Scientist: The target is a thioredoxin domain-containing protein from Albugo, with this sequence: MMEVSQSVKDADHWNQILAISEQKLVVVDLHKSWCGPCKIMEPTYKRLIAEIENAQERLLFVSLDQSMLLIETENTPSCKPRFLLFRERKPIVEIAGANAPKLEFLVRQHCPSLKSNDEDP

The starting nanobody, numbered sequentially along its chain, is: EVQLVESGGGVVQPGGSLRLSCVASRIDSDFSLMAWYRQTPGNQRDWLATILFGDLPFYADSVKGRFTVSRDNAKNTVYLQMNSLRPEDTALYYCRDDDNGYWGQGTLVTVSS

A model of the two together, with the target as the first chain:
């Protein structure tokens, strides 16, 4: 079974993902190191990939360890995931928790159209 | 109807610092994405930084390491700390509620010797 999402390895990889967000909608599972990515969302990713026309050219799922952002934001431990949608190197949506219906709705809303590469006279 | 009021702009020498503030007078309960933009005459507004409800910041490459966005939700205020300012940072700086599309009036930052 092919992986439907990929883990960001380092800062260079994150910069490559940001560059990809100029062409695709990038969905980020932002998680704590000790929790790992939210596996219960994988069926939702698979459905979106199957149902969105040309998904591999329009959409990318990644997971990002929160420690890579060097943020100390929590005063209580929690494995509650956060999902971010990125376009053009910028976060455009934040989703708290494993809210599959909201994620699917917003992914469909923000997934970019493909453009023709060639226009003959 | 959200009103956003920026302040803290001014004239500063290269290498200097400024802290901008954006006070929101009325914010919907789902307020989550606040952002800073800047604009030079004749150009489009450039995104600089976004801060999410959970105080998670994101930055444009041009300002990473020099600018810091933060928020104080109790005061409905977003801040932009600008360090190591350069002449090309001279611009009108805007706060925006990206969720609702409302802009502030802008505050002018001039970096010159």
């Amino acid at each position: 079974m092919m992986e439907v999402s990929q883990s960001v390895k380092d800062a260079d990889h994150w910069n490559q993902i940001l560059a990809i967000s100029e062409q695709k909608l990038v969905v980020v599972d932002l998680h704590k190191s000790w929790c790992g990515p939210c596996k219960i969302m994988e069926p939702t990713y698979k459905r979106l990939i199957a149902e969105i026309e040309n998904a591999q050219e329009r959409l990318l799922f990644v997971s990002l360890d929160q420690s890579m952002l060097l943020i100390e934001t929590e005063n209580t431990p929690s494995c509650k995931p956060r999902f971010l949608l990125f376009r053009e190197r910028k976060p455009i949506v934040e989703i708290a928790g494993a809210n599959a219906p909201k994620l699917e709705f917003l992914v469909r809303q923000h997934c970019p159209s493909l453009k023709s590469n060639d226009e003959d006279p | 109807e959200v009103q956003l009021v920026e302040s803290g702009g001014g004239v500063v020498q290269p290498g200097g610092s400024l802290r901008l503030s954006c006070v929101a007078s009325r914010i919907d309960s789902d307020f989550s994405l606040m952002a800073w933009y800047r604009q030079t005459p004749g150009n489009q507004r450039d995104w600089l930084a976004t801060i999410l409800f959970g105080d998670l910041p994101f930055y444009a490459d041009s300002v990473k390491g020099r600018f810091t966005v933060s928020r104080d939700n109790a005061k409905n205020t977003v801040y932009l700390q600008m360090n190591s300012l350069r002449p090309e940072d001279t611009a009108l700086y805007y706060c925006r509620d990206d969720d609702n599309g409302y802009w502030g009036q802008g505050t002018l930052v001039t970096v010159s010797s």

All structures and binding outcomes here are computed, not measured.

Tell me what L52V with L56S does to the binder's affinity for the target.

Colleague: It lowers predicted affinity sharply. In the binder's CDR2 loop, Leu52 rests against target Leu84 and Glu94, and Leu56 against target Ile71. With both shortened, no reliable pose emerges, perhaps because too much nonpolar surface is gone. The starting design remains the template, the best so far and the basis for the next variant.

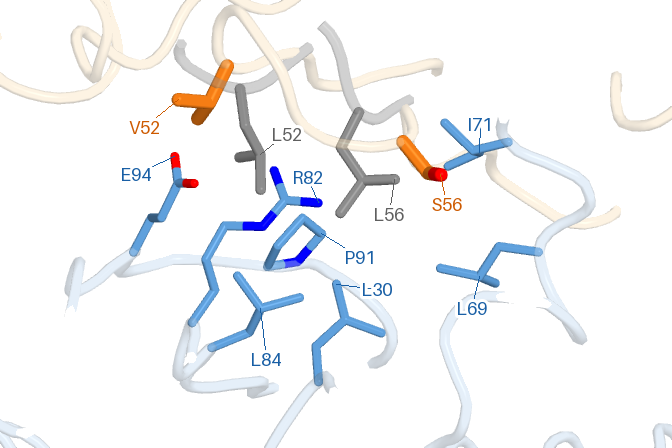
L52V and L56S are laid onto the earlier pose near target Ile71, Leu84 and Glu94, with old side chains gray, new ones orange and target residues blue. In every panel, a dashed line is a polar contact in that particular model; the description keeps to bonds found in a majority of the models.

Scientist: Is the L33M, L56I variant an improvement over the template?

Colleague: Yes, a predicted improvement. In CDR1, Leu33 touches only target Ile92, while the longer, flexible methionine also reaches Pro91 and Val93. Binder Ile56 keeps the contact with target Ile71 and adds Leu30 and Gln66. Both mutations extend the packing, so neither gets sole credit, and both enter the template.

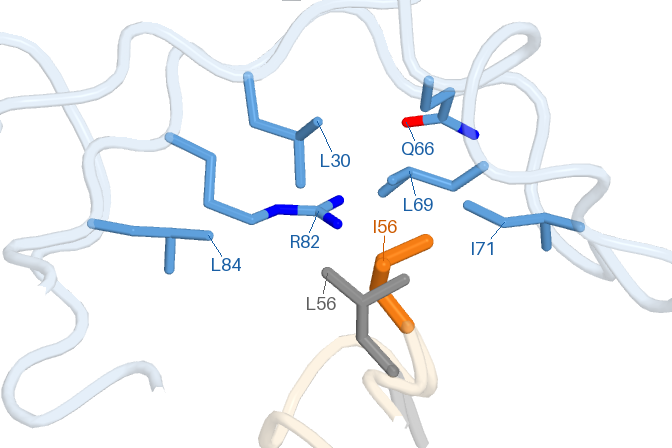
L56I is shown beside target Leu30, Gln66 and Ile71.

Scientist: How does M33Y change affinity for the target?

Colleague: It probably lowers it greatly, according to the prediction. Binder Met33 lies along the target strand from Pro91 to Val93, whereas the tyrosine variant has no convincing placement. A broad, rigid ring may not fit where a slender chain does.

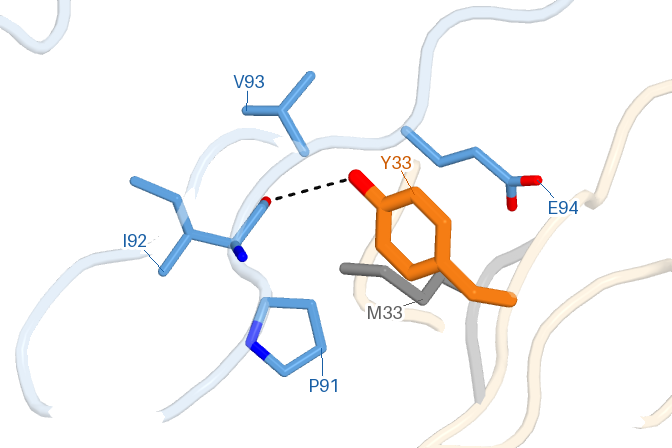
M33Y is shown along target Pro91, Ile92 and Val93.

Scientist: Would T50A with D55L be a step backward for this binder?

Colleague: Yes, modelled binding worsens badly. In CDR2, Thr50 sits against target Pro91, and Asp55 only grazes target Thr73 and Asn75. The variant's pose is uncertain. Alanine may give up useful packing, or leucine may suit an exposed loop position poorly, but the effects cannot be separated.

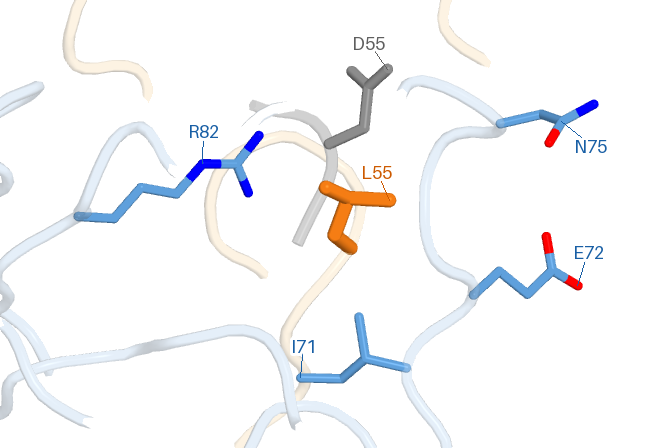
D55L is shown near target Ile71, Asn75 and Arg82.

Scientist: Does I56R make this a weaker binder of the target?

Colleague: Yes, it is predicted to be much weaker. Binder Ile56 nestles among target Leu30, Gln66 and Ile71, and with arginine no dependable complex appears. A long, charged side chain is plausibly costly to bury in this largely nonpolar spot.

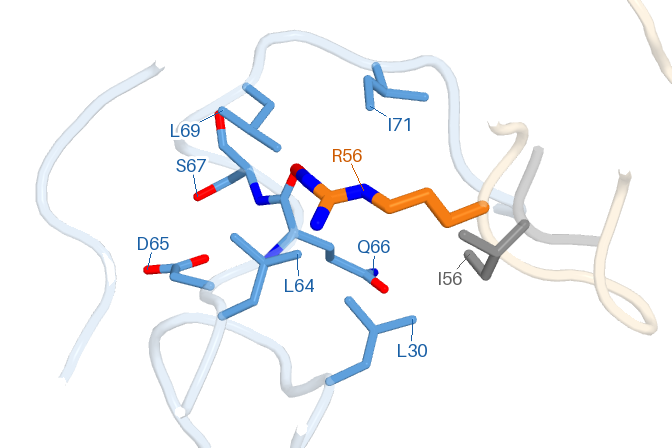
I56R is shown among target Leu30, Gln66 and Ile71.

Scientist: Tell me what F53I with F58Y does to affinity.

Colleague: It lowers computed affinity steeply. In CDR2, Phe53 makes a backbone hydrogen bond to target Glu94 and leans on that residue and Ala96. Binder Phe58 occupies a hydrophobic patch of target Leu69, Leu84, Phe86 and Pro91. The variant lacks a trustworthy pose, so contacts cannot say whether the branched isoleucine or the added hydroxyl is responsible.

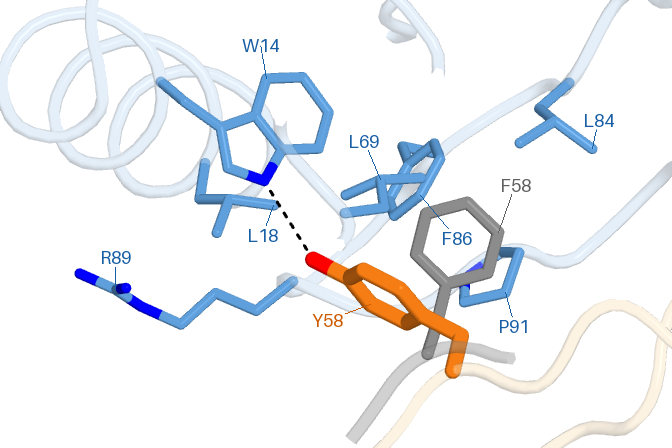
F58Y is shown with target Leu69, Leu84, Phe86 and Pro91.

Scientist: Is the L52S, P57A variant an improvement over the template?

Colleague: No, it is predicted to be on par. Binder Ser52 trades leucine's packing against target Leu84 and Glu94 for a hydrogen bond to Glu94. Further along CDR2, Ala57 loses proline's contact with target Ile71. The new bond may offset the lost packing. Neither mutation is kept.

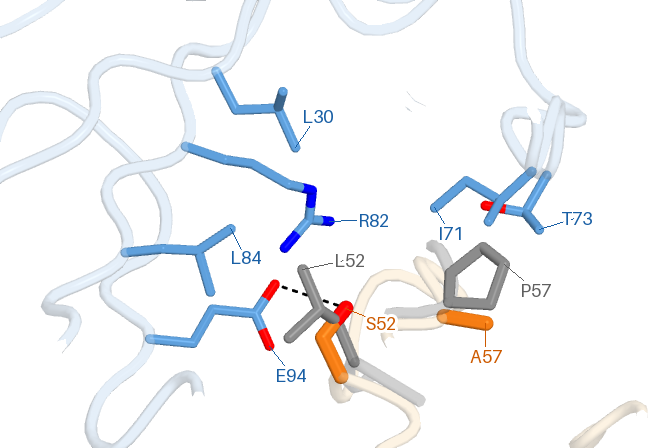
L52S and P57A are shown near target Ile71, Leu84 and Glu94.

Scientist: How does L52Y with F58G change affinity?

Colleague: It is expected to lower it a great deal. Glycine removes the binder ring that covers the target's hydrophobic patch, while tyrosine adds bulk where binder Leu52 meets target Leu84 and Glu94. Either a cavity or crowding could explain why no clear pose is found.

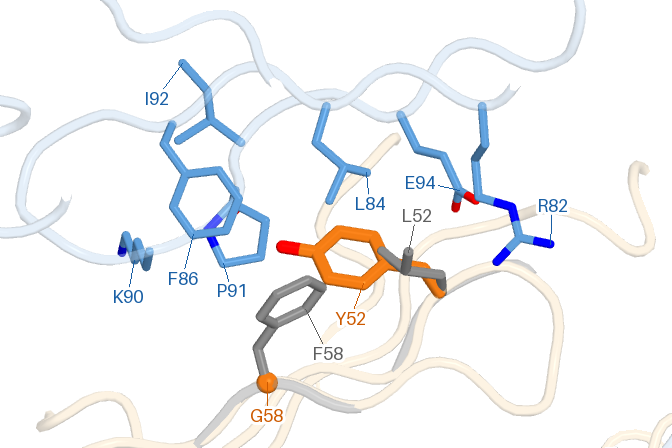
L52Y and F58G are laid onto the earlier pose near target Leu84, Phe86, Pro91 and Glu94.

Scientist: Would F53T be a step backward?

Colleague: No, a predicted step forward. Binder Thr53 gives up phenylalanine's contact with target Ala96 but keeps the packing and backbone bond to Glu94. It also adds hydrogen bonds to target Arg82 and Glu94. A small hydroxyl side chain, able to both donate and accept, seems to suit this charged pair better than an aromatic ring. F53T joins the template.

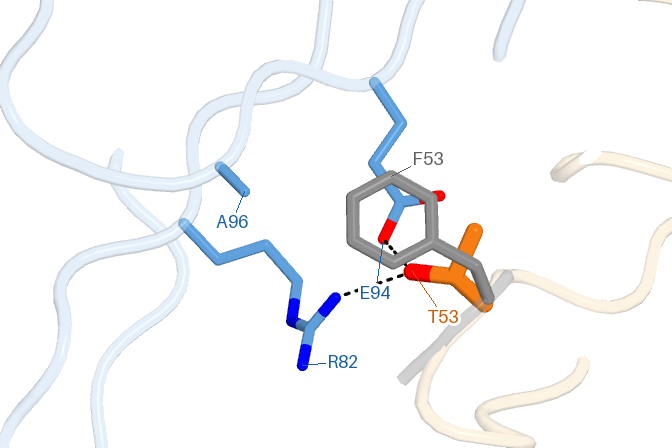
F53T is shown with target Arg82, Glu94 and Ala96.

Scientist: Does F58Y on its own make this a weaker binder?

Colleague: Yes, far weaker in the prediction. Binder Tyr58 touches target Trp14 and hydrogen bonds to it, keeping Leu69, Phe86 and Pro91 but losing Leu84. Binder Thr53 gains a backbone bond to target Arg82 yet stops packing against Glu94, and binder Pro57 leaves target Ile71. Accommodating the hydroxyl may shift the loop, costing more than the new bonds repay.

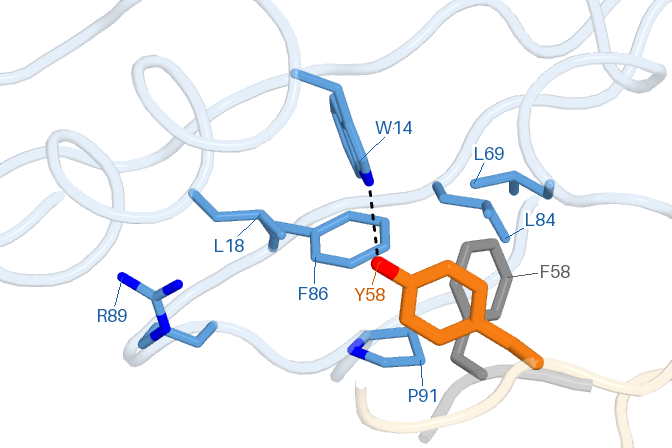
F58Y is shown beside target Trp14, Leu69, Leu84 and Phe86.

Scientist: Tell me what T53K with F58V does to affinity.

Colleague: It lowers modelled affinity severely, leaving no credible pose. Lysine replaces the binder threonine that bonds to target Arg82 and Glu94, and its charge might repel the arginine. Valine is probably too short to span the patch under binder Phe58. Either or both could be at fault.

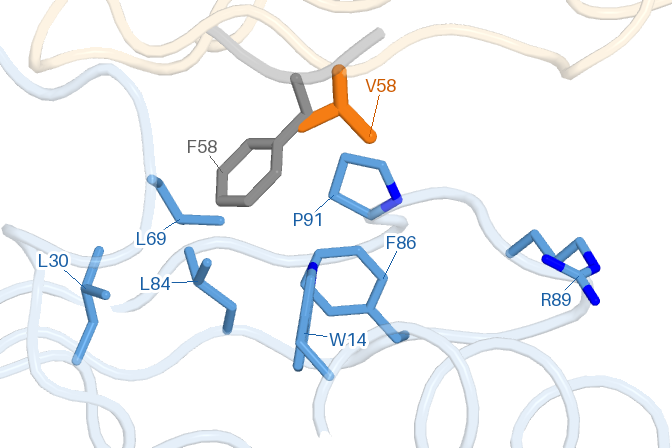
F58V is shown facing target Leu69, Leu84, Phe86 and Pro91.

Scientist: Is the P57R, F58Y variant an improvement over the template?

Colleague: No, it is a large predicted step backward. Binder Pro57 and Phe58 ordinarily meet target Ile71 and the hydrophobic patch, but this variant cannot be placed with confidence. F58Y alone already does heavy damage, so arginine's share is unknown, beyond its failure to rescue the tyrosine.

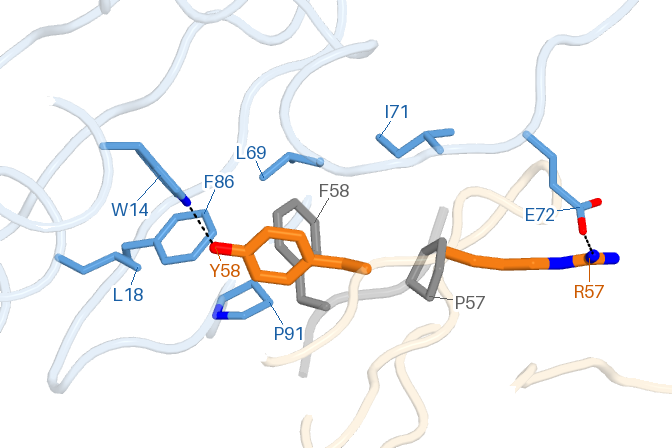
P57R and F58Y are shown near target Trp14, Ile71 and Phe86.

Scientist: How does F58V with D98E change affinity?

Colleague: It probably lowers it, going by the prediction. Binder Val58 retains only target Pro91, losing Leu69, Leu84 and Phe86. In CDR3, Asp98 just brushes target Pro91, and Glu98 makes no lasting contact. Binder Thr53 gains a backbone bond to target Arg82. The underfilled patch is the likelier cause, though the mutations come together.

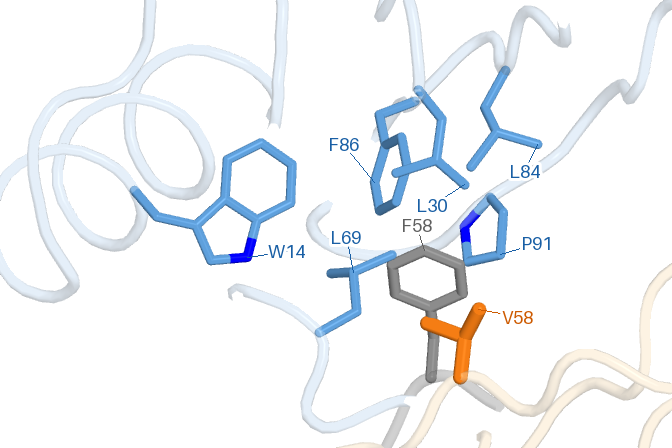
F58V is shown with target Leu69, Leu84, Phe86 and Pro91.

Scientist: Would G54S with I56L be a step backward?

Colleague: No, the prediction is more like standing still. In CDR2, Gly54 hardly reaches target Arg82 and Glu94, while serine settles against Arg82. Binder Leu56 touches target Gln66 and Ile71 but lacks isoleucine's contact with Leu30. A small gain and loss may cancel, or both may be neutral. The template is unchanged.

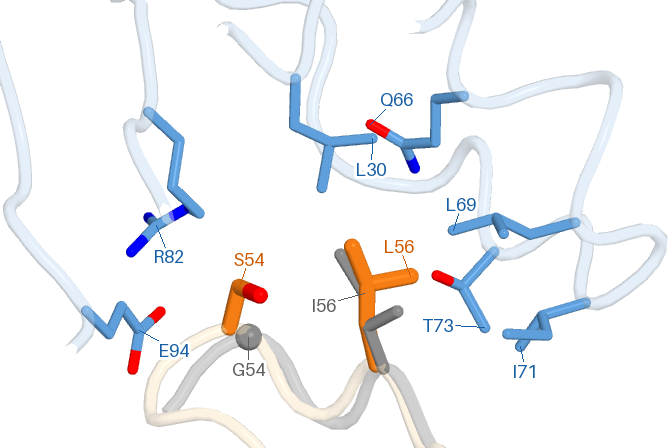
G54S and I56L are shown near target Leu30, Gln66, Ile71 and Arg82.

Scientist: Does G54S with D98T make this a weaker binder?

Colleague: No, it is predicted to be a stronger one. Binder Ser54 now hydrogen bonds to target Arg82 as well as resting against it. Binder position 98 swaps a faint touch on target Pro91 for one on Ile92, and framework Tyr37 loses its hydrogen bond to target Lys90. The serine's bond is a plausible source of the gain, but D98T may contribute. Both go into the template.

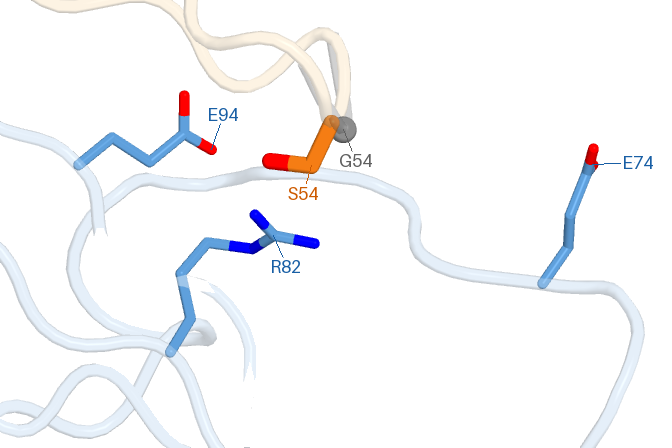
G54S is shown with target Glu74, Arg82 and Glu94.

Scientist: Tell me what S29F with F31E does to affinity.

Colleague: It leaves computed affinity about the same. Neither CDR1 position holds a contact with the target before or after, which probably explains why such large chemical changes matter so little. They are not carried forward.

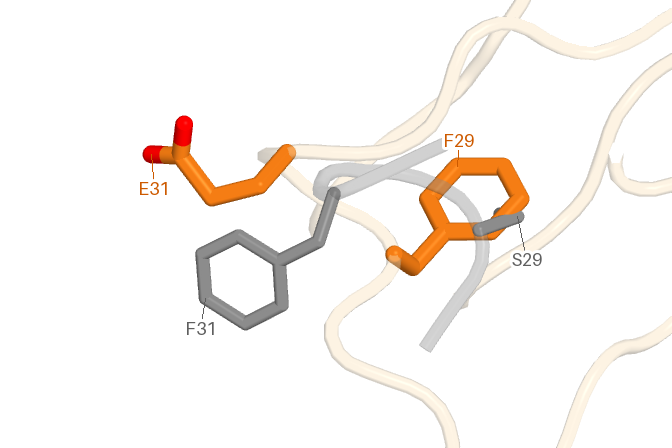
S29F and F31E are shown with no target residue close enough to draw.

Scientist: Is the S32L variant an improvement over the template?

Colleague: No, modelled binding is on par. Neither serine nor leucine at this CDR1 position engages the target consistently. Neighbouring binder Met33 loses its contact with target Pro91, apparently at little cost. The template keeps Ser32.

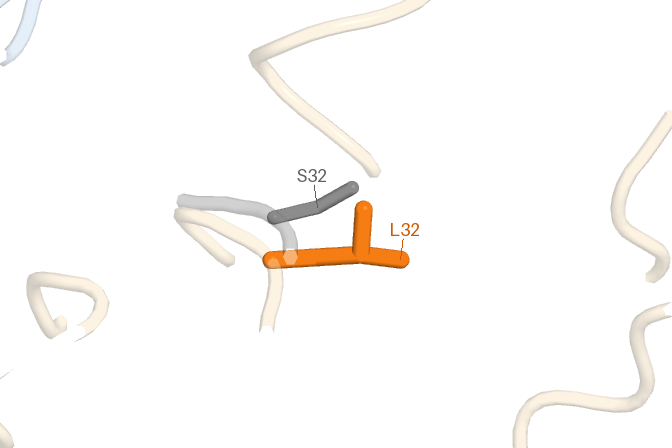
S32L is shown without target residues, as none is near enough.

Scientist: Which design is best overall?

Colleague: The one carrying L33M, F53T, G54S, L56I and D98T. It is predicted to bind far better than the start, with a confidently modelled interface. Its sequence is: EVQLVESGGGVVQPGGSLRLSCVASRIDSDFSMMAWYRQTPGNQRDWLATILTSDIPFYADSVKGRFTVSRDNAKNTVYLQMNSLRPEDTALYYCRDTDNGYWGQGTLVTVSS

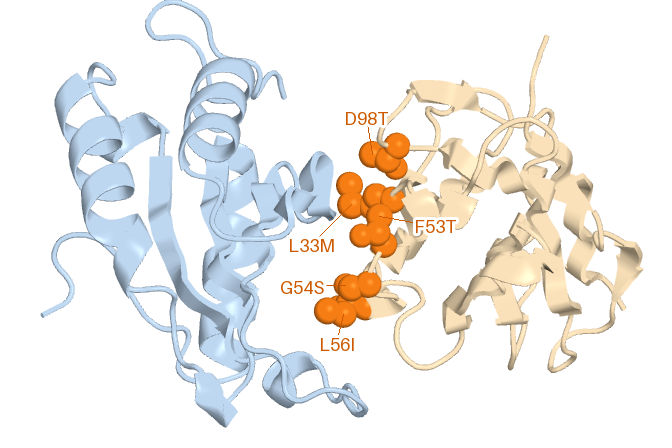
The final complex is shown with the target pale blue, the binder pale orange and side chains that differ from the start as orange spheres.

Scientist: What does this target want from a binder?

Colleague: The predictions favor a closely fitted hydrophobic centre, supplied mostly by CDR2. Binder position 58 does best as phenylalanine, against target Leu69, Leu84, Phe86 and Pro91. Position 56 suits an aliphatic side chain, with isoleucine reaching target Leu30, Gln66 and Ile71. In CDR1, flexible Met33 follows the target strand from Pro91 to Val93.

Beside that centre, they favor small hydroxyl side chains: in the final model, binder Thr53 hydrogen bonds to target Glu94, and binder Ser54 to target Arg82. Binder Thr50, Leu52 and Pro57 add packing, although the last two tolerate a joint change to serine and alanine. From the framework, Trp47 lies against target Lys90 and Pro91, and Asp61 forms a salt bridge with target Arg89, though no variant tests either.

The predictions disfavor tyrosine at binder positions 33 and 58 and arginine at 56, and every variant that shrinks Phe58 fares worse. An added hydrogen bond appears to help at the charged edge, but not when it disturbs the central packing. The mutations at binder positions 29, 31 and 32, away from the target, bring no predicted gain.